User: What surface does this binder cover on its target, a DUF4203 domain-containing protein from Herpotrichiellaceae?

Target: MTTTTTTPSHQLARLIGPALLTISMAESVNAHIWASSSPPTIFLNGSIIFVSGLAIVRHHNLWTTSWPVLVTLSGWSGLALGLTRMLIPEKVLESVKKAQPRDVRAGALVVAGFGGAVTLCGYFAA

Starting 63-residue minibinder: NEEEEEENERIREFLLEIVKPVLPVAKFVLKVQKKNGDDPATQITEQQIAILEAVLKILESEQ

Backbone model:
Amino acid sequence: MTTTTTTPSHQLARLIGPALLTISMAESVNAHIWASSSPPTIFLNGSIIFVSGLAIVRHHNLWTTSWPVLVTLSGWSGLALGLTRMLIPEKVLESVKKAQPRDVRAGALVVAGFGGAVTLCGYFAA
Amino acid sequence: NEEEEEENERIREFLLEIVKPVLPVAKFVLKVQKKNGDDPATQITEQQIAILEAVLKILESEQ
Repeated sequence: MTTTTTTPSHQLARLIGPALLTISMAESVNAHIWASSSPPTIFLNGSIIFVSGLAIVRHHNLWTTSWPVLVTLSGWSGLALGLTRMLIPEKVLESVKKAQPRDVRAGALVVAGFGGAVTLCGYFAA
Repeated sequence: NEEEEEENERIREFLLEIVKPVLPVAKFVLKVQKKNGDDPATQITEQQIAILEAVLKILESEQ
């Protein structure tokens, strides 16, 4: 018997969590890249985030009081953030160029913390 | 073994749902970048398209 207790929530969390950690760490190390970006590049970034969020919600839209809600929240957050970058990329770029390094690092830490929590739940939660 | 195949297929479908719609958007962005003529990200976008096409080929070949 090879039956496991791994659920679809665990499977998605084990993908989404490490992805958020990796992306946020890469962004914090390379934050300067955003300042030299352009509106088409920000639009592409937004479309990737939006499509990813939509895929998450299509596969996992559970609103519970336990940890699987984190997967659902990542999906809906991706929809909102992705849509913003797709609709107002020039304003997003302006904000990035004005951002101080402290603010960029703080944002990356928030995303890394969320990604870490999702990762831990995907591998270690019941 | 059957559960492993179901898990792999679920993840494959999830990834295809992302890659398939993103690829045409990346090609559209590349077209806009080339029309503008001086976007420094054009070469990066071309590399991203090549990677997305390779990933799509791998995902589709696993059937």

Reply: The binder's first helix lies along a largely hydrophobic helical surface, with the target's Q11, R58 and H59 toward one end and S38 and T41 at the other. The structures and binding effects here are plausible, but all are computed, not measured.

User: The binder's A26 rests against target L44, and its Q33 grazes P40 and T41. Do A26I and Q33F weaken or strengthen predicted binding?

Reply: They weaken it greatly, leaving no reliable placement. Added bulk may crowd the interface, though either substitution could be responsible. The starting design remains the reference, the best so far.

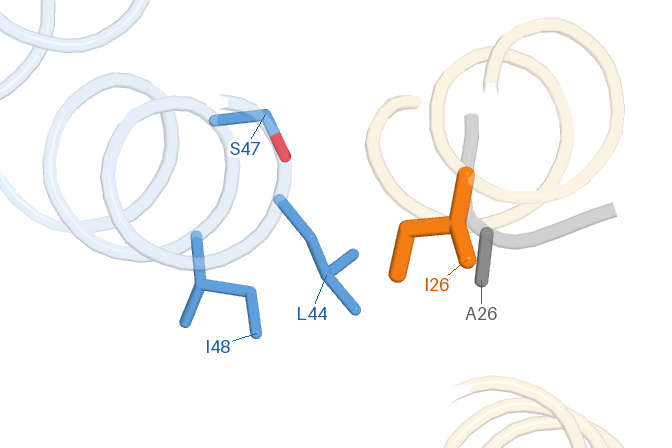
A26I near target L44, S47 and I48, with the old side chain gray, the new orange and target residues blue. Only one of the repeated predictions is pictured each time, with dashes for its possible hydrogen bonds; a bond that most other predictions lack is treated as absent in the text.

User: Binder E17 forms a salt bridge with target R58 and hydrogen-bonds to H59, while I18 contacts V51, S52 and A55. Would E17M with I18L make predicted binding worse or better?

Reply: Much worse, with no dependable pose. Methionine cannot form the salt bridge, and leucine's different branching may fit poorly.

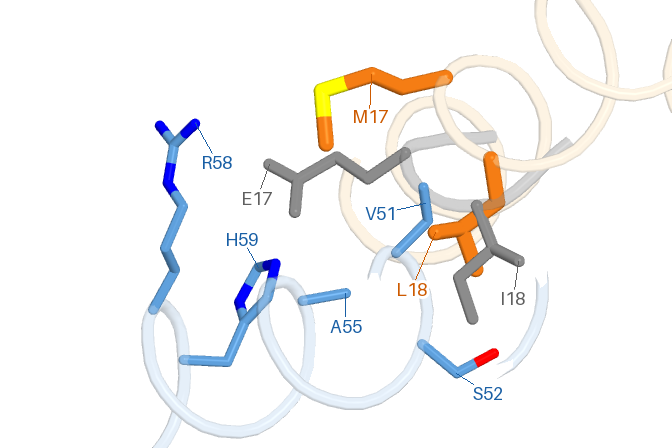
E17M and I18L near target V51, A55, R58 and H59.

User: Sort E3D with E17Q as stronger, weaker or unchanged. Binder E3 has no persistent contact, while E17 pairs with target R58.

Reply: Weaker, by prediction. D3 stays unengaged, and Q17 hydrogen-bonds to target R58 and H59, so the lost charge pairing is the likely cost.

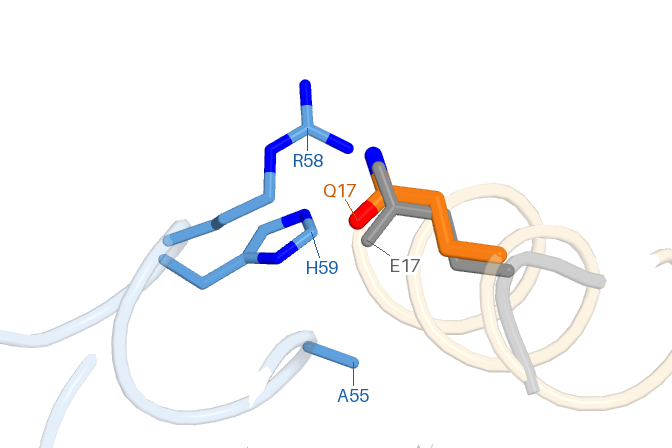
E17Q near target R58 and H59.

User: Binder I18 meets target V51, S52 and A55, and V29 meets P40 and L44. Do I18G and V29M make a better or worse binder?

Reply: A far worse one is predicted, with no trustworthy placement. Glycine removes hydrophobic packing and can destabilize a helix, while methionine may be too long.

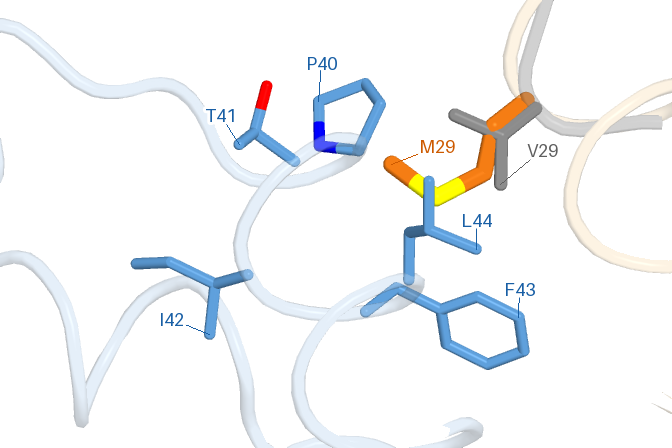
V29M laid onto the earlier design's pose, near target P40, F43 and L44.

User: Binder I11 brushes target Q11, and E17 bridges to R58. True or false: with I11M and E17D, predicted binding falls below the reference.

Reply: False; it improves, and both substitutions enter the reference. M11 lies against target Q11, and D17 keeps the R58 salt bridge and H59 hydrogen bond. Binder E7, Q33 and A41 also gain interactions, suggesting closer seating, though neither substitution can take sole credit.

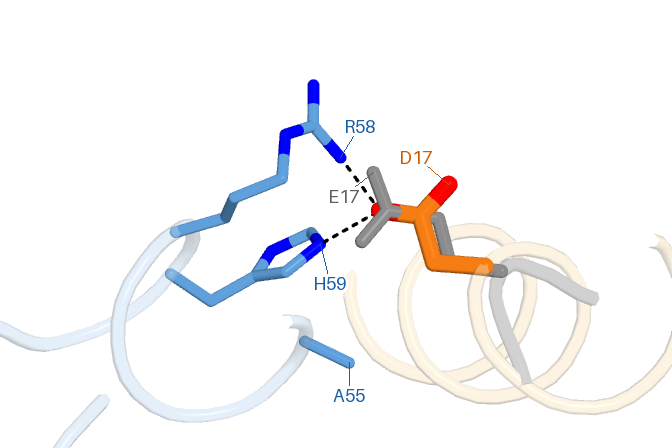
E17D near target R58 and H59.

User: Binder F14 nestles among target L12, L15, A55, I56 and H59, and Q33 hydrogen-bonds to T41. Suppose F14K and Q33R are present. Is the binder poorer?

Reply: Yes, far poorer in the prediction, and its position is uncertain. Burying lysine's charge in that hydrophobic pocket is probably costly, and R33 may contribute.

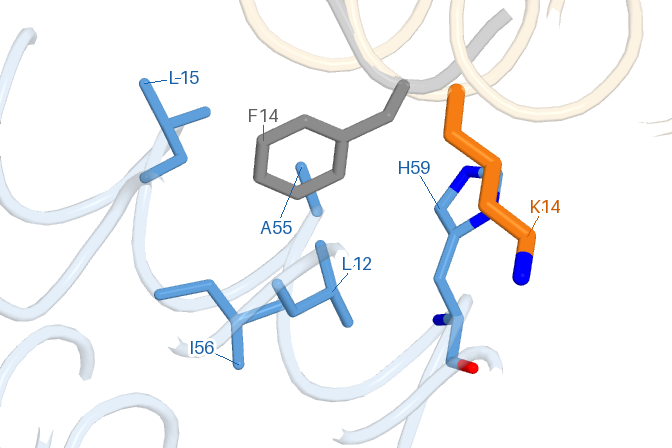
F14K laid onto the earlier design's pose, near target L12, L15, I56 and H59.

User: Binder F14 occupies that pocket, and the binder's P40 skims target S36. Do F14W and P40T weaken or strengthen predicted binding?

Reply: They weaken it sharply, and no convincing pose emerges. Tryptophan may overfill the pocket, or losing proline may disturb the binder's second helix.

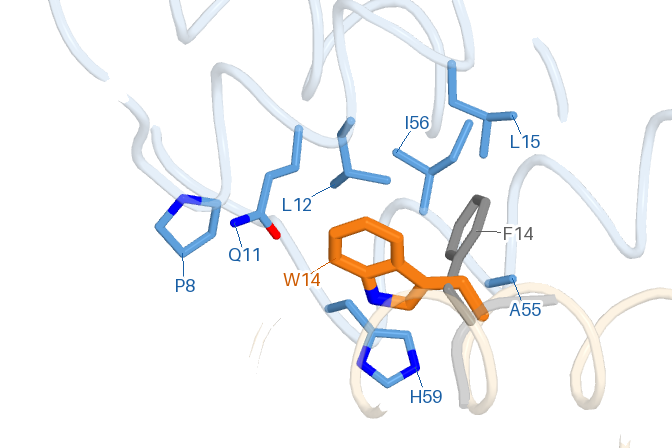
F14W near target L12, L15, I56 and H59.

User: Next to F14, the binder's L15 lightly touches the target's L15. Would F14I with L15Q be worse or better?

Reply: Much worse, by prediction. I14 reaches only target L12 and H59, Q15 makes no lasting contact, and binder D39 and A41 lose theirs. Isoleucine apparently underfills the pocket.

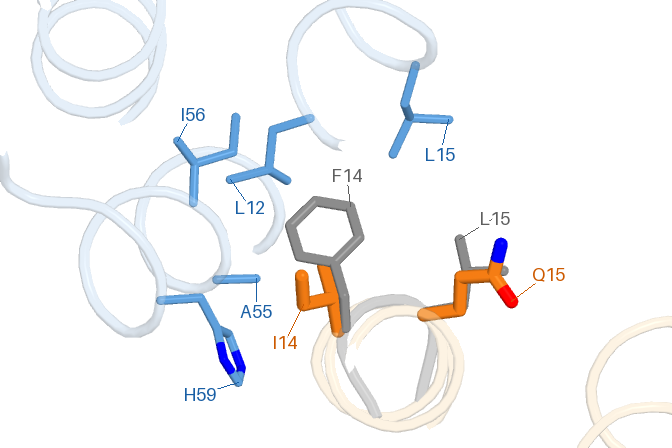
F14I and L15Q near target L12, L15, I56 and H59.

User: Binder A26 contacts target L44, and A41 contacts T41. Where do A26V and A41N belong: stronger, weaker or unchanged?

Reply: Predicted binding is far weaker. V26 still meets target L44, but N41 only grazes T41. Binder F28 gains contact with target F43, while the hydrogen bonds to T41 and S38 vanish. The larger side chains may shift this end.

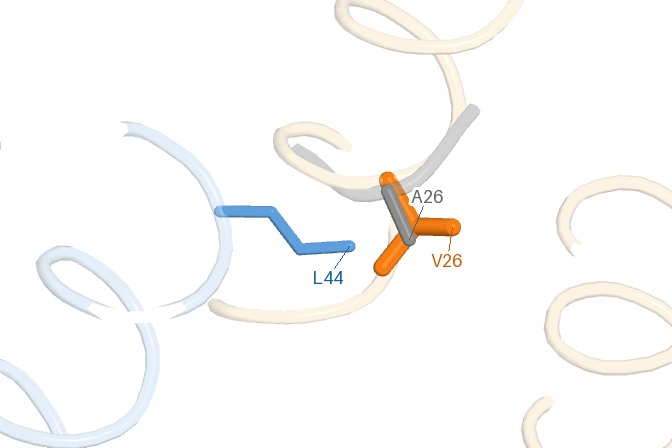
A26V beside target L44.

User: Binder D17 engages target R58 and H59, and Q48 brushes L44. Do D17N and Q48I give a better or worse binder?

Reply: A worse one, as modelled. N17 keeps the hydrogen bond to target H59 but loses the salt bridge, again suggesting charge matters. I48 remains marginal, and binder A26 loses target L44.

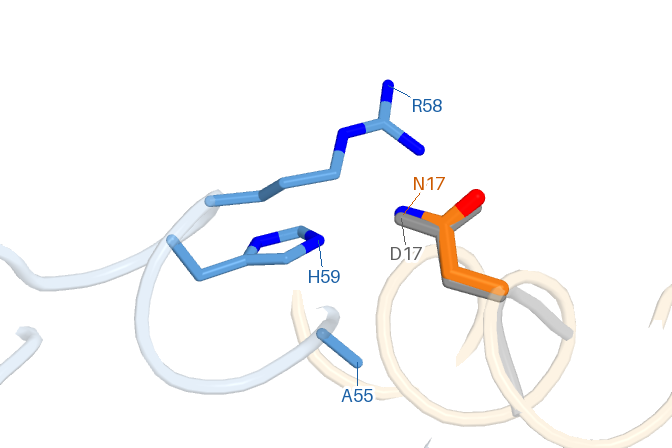
D17N near target R58 and H59.

User: Binder E13 skims target H59, and F14 fills the pocket. True or false: with E13N and F14L, predicted binding drops.

Reply: True, by a lot. N13 stays peripheral, and L14 retains target L12, A55 and H59 but misses L15 and I56. Leucine probably cannot match the ring's reach.

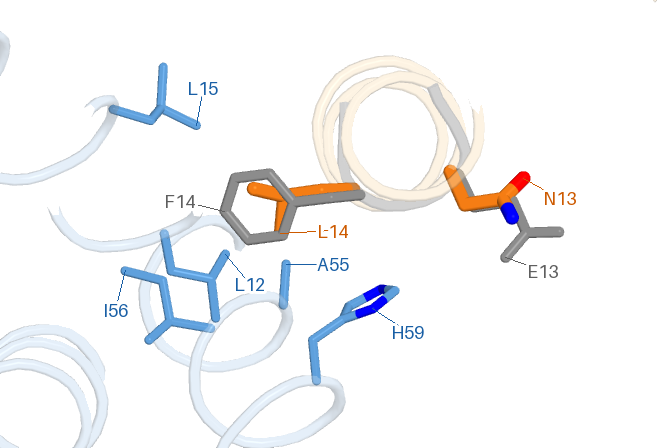
F14L and E13N near target L12, L15, I56 and H59.

User: Binder E7 contacts target T6 and Q11, with a backbone hydrogen bond to Q11, and V25 now meets S47. With E7A and V25I, is the binder poorer?

Reply: No, it is predicted to be better, and this variant becomes the reference. A7 keeps the backbone bond, and I25 still meets target S47. The contacts don't explain the gain.

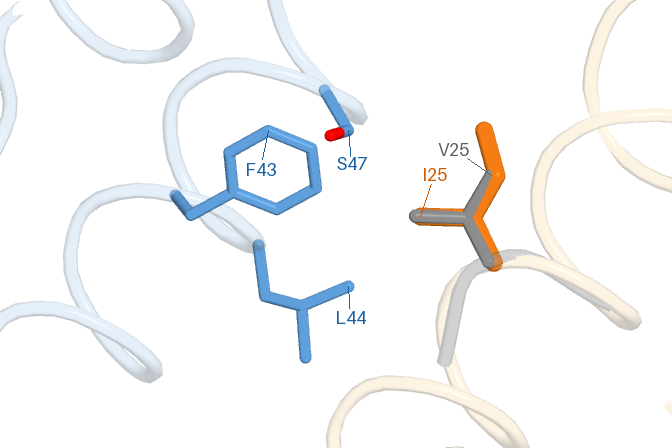
V25I near target F43, L44 and S47.

User: Binder R10 lies against target P8 and hydrogen-bonds to Q11, while V29 meets P40, F43 and L44. Do R10H and V29W weaken or strengthen predicted binding?

Reply: They weaken it severely, leaving no credible pose. Tryptophan may be too large for valine's site, and histidine may lack arginine's reach.

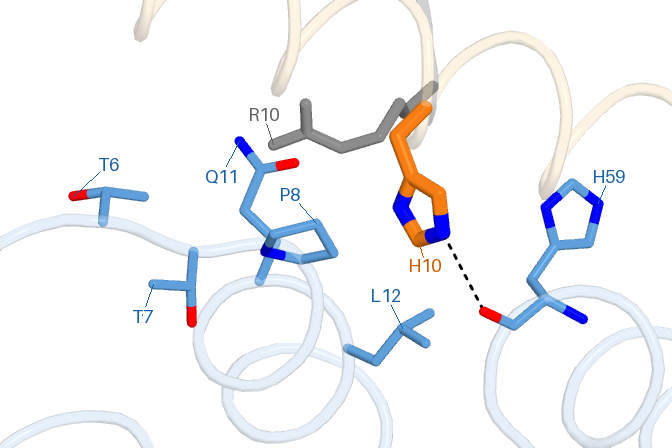
R10H near target P8, Q11 and H59.

User: Binder R10 engages target P8 and Q11, and I25 meets S47. Would R10Q with I25T be worse or better?

Reply: Far worse, by prediction. Q10 only brushes target P8 and H59, T25 only brushes F43, L44 and S47, and A7's backbone bond disappears. Both smaller, polar side chains seem to pack loosely.

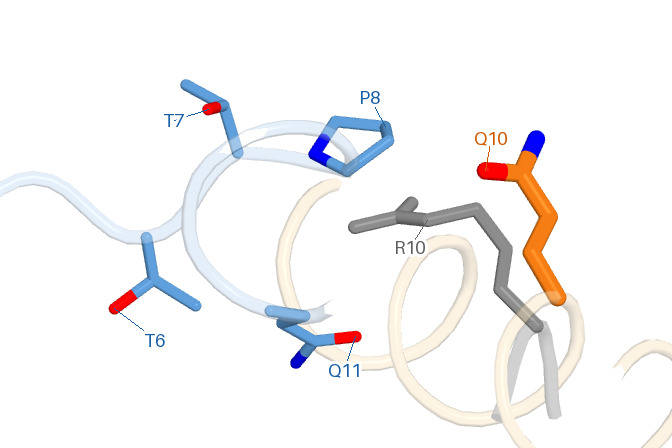
R10Q near target P8 and Q11.

User: Binder A7 and R10 both hydrogen-bond to target Q11. Sort A7E with R10Y: stronger, weaker or unchanged?

Reply: About unchanged in the prediction, so the reference stays. E7 touches target Q11, while Y10 lies against P8, L12 and H59 and hydrogen-bonds to H59's backbone. These gains may offset the lost bonds to Q11.

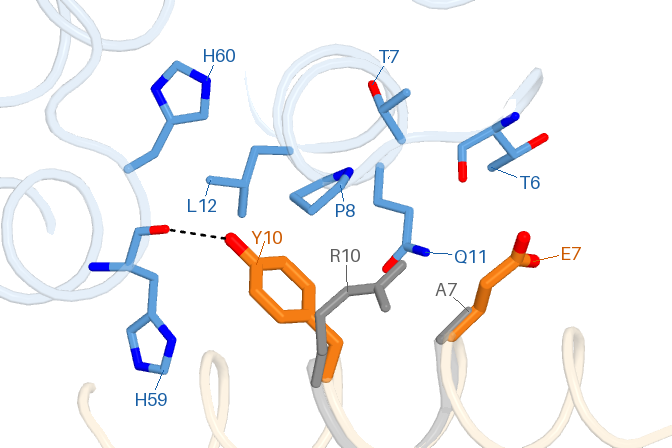
R10Y and A7E near target P8, Q11, L12 and H59.

User: Binder R10 contacts target P8 and Q11, and D39 hydrogen-bonds to S38. Do R10Y and D39K make a better or worse binder?

Reply: A better one is predicted, and both are kept. Y10 repeats those contacts, and K39 has no stable partner, but binder D38 takes over target S38 and M11 gains L12. Tyrosine's ring plausibly helps, though no variant isolates it.

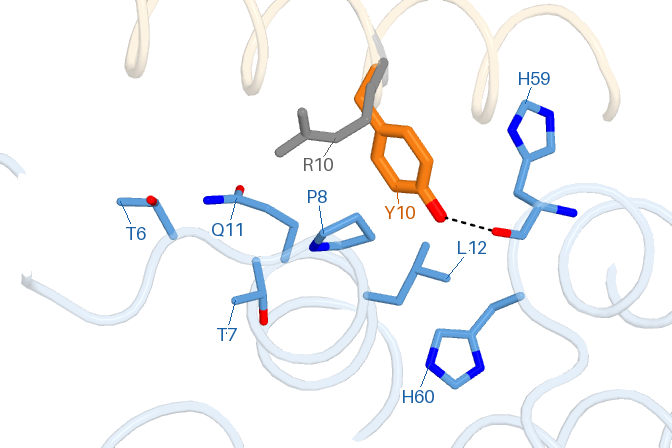
R10Y near target P8, L12 and H59.

User: Which design is best overall?

Reply: This last variant, carrying E7A, R10Y, I11M, E17D, V25I and D39K. It has a confidently modelled interface and is predicted to bind far better than the start.

Final sequence: NEEEEEANEYMREFLLDIVKPVLPIAKFVLKVQKKNGDKPATQITEQQIAILEAVLKILESEQ

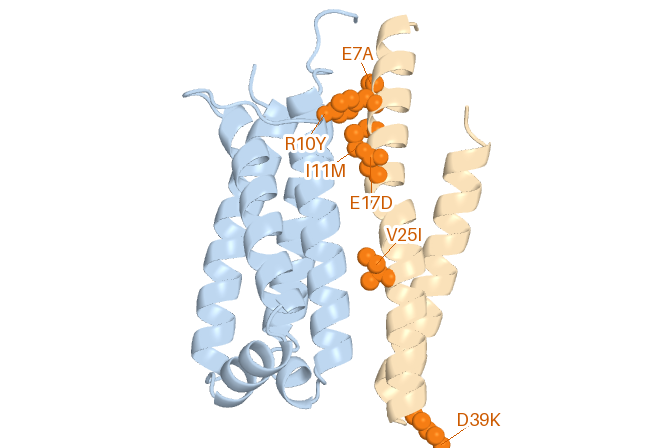
The final complex, with the target pale blue, the binder pale orange and changed side chains as orange spheres.

User: What does this target want from a binder?

Reply: Substitutions come in pairs, so individual preferences are inferences. The predictions favor phenylalanine at binder position 14, filling the pocket of target L12, L15, A55, I56 and H59, and a negative charge at 17, facing R58. Nearby, tyrosine at 10 and methionine at 11 suit the patch around target L12.

Further along, they favor compact hydrophobic side chains at binder I18, P21, V22, I25 and V29, covering the target from P40 to A55, although P21 and V22 are never varied. Polar binder Q33 and D38 meet target T41 and S38.

The predictions argue against replacing F14, neutralizing position 17, changing I18, making 25 polar, or adding bulk at 26 or 29.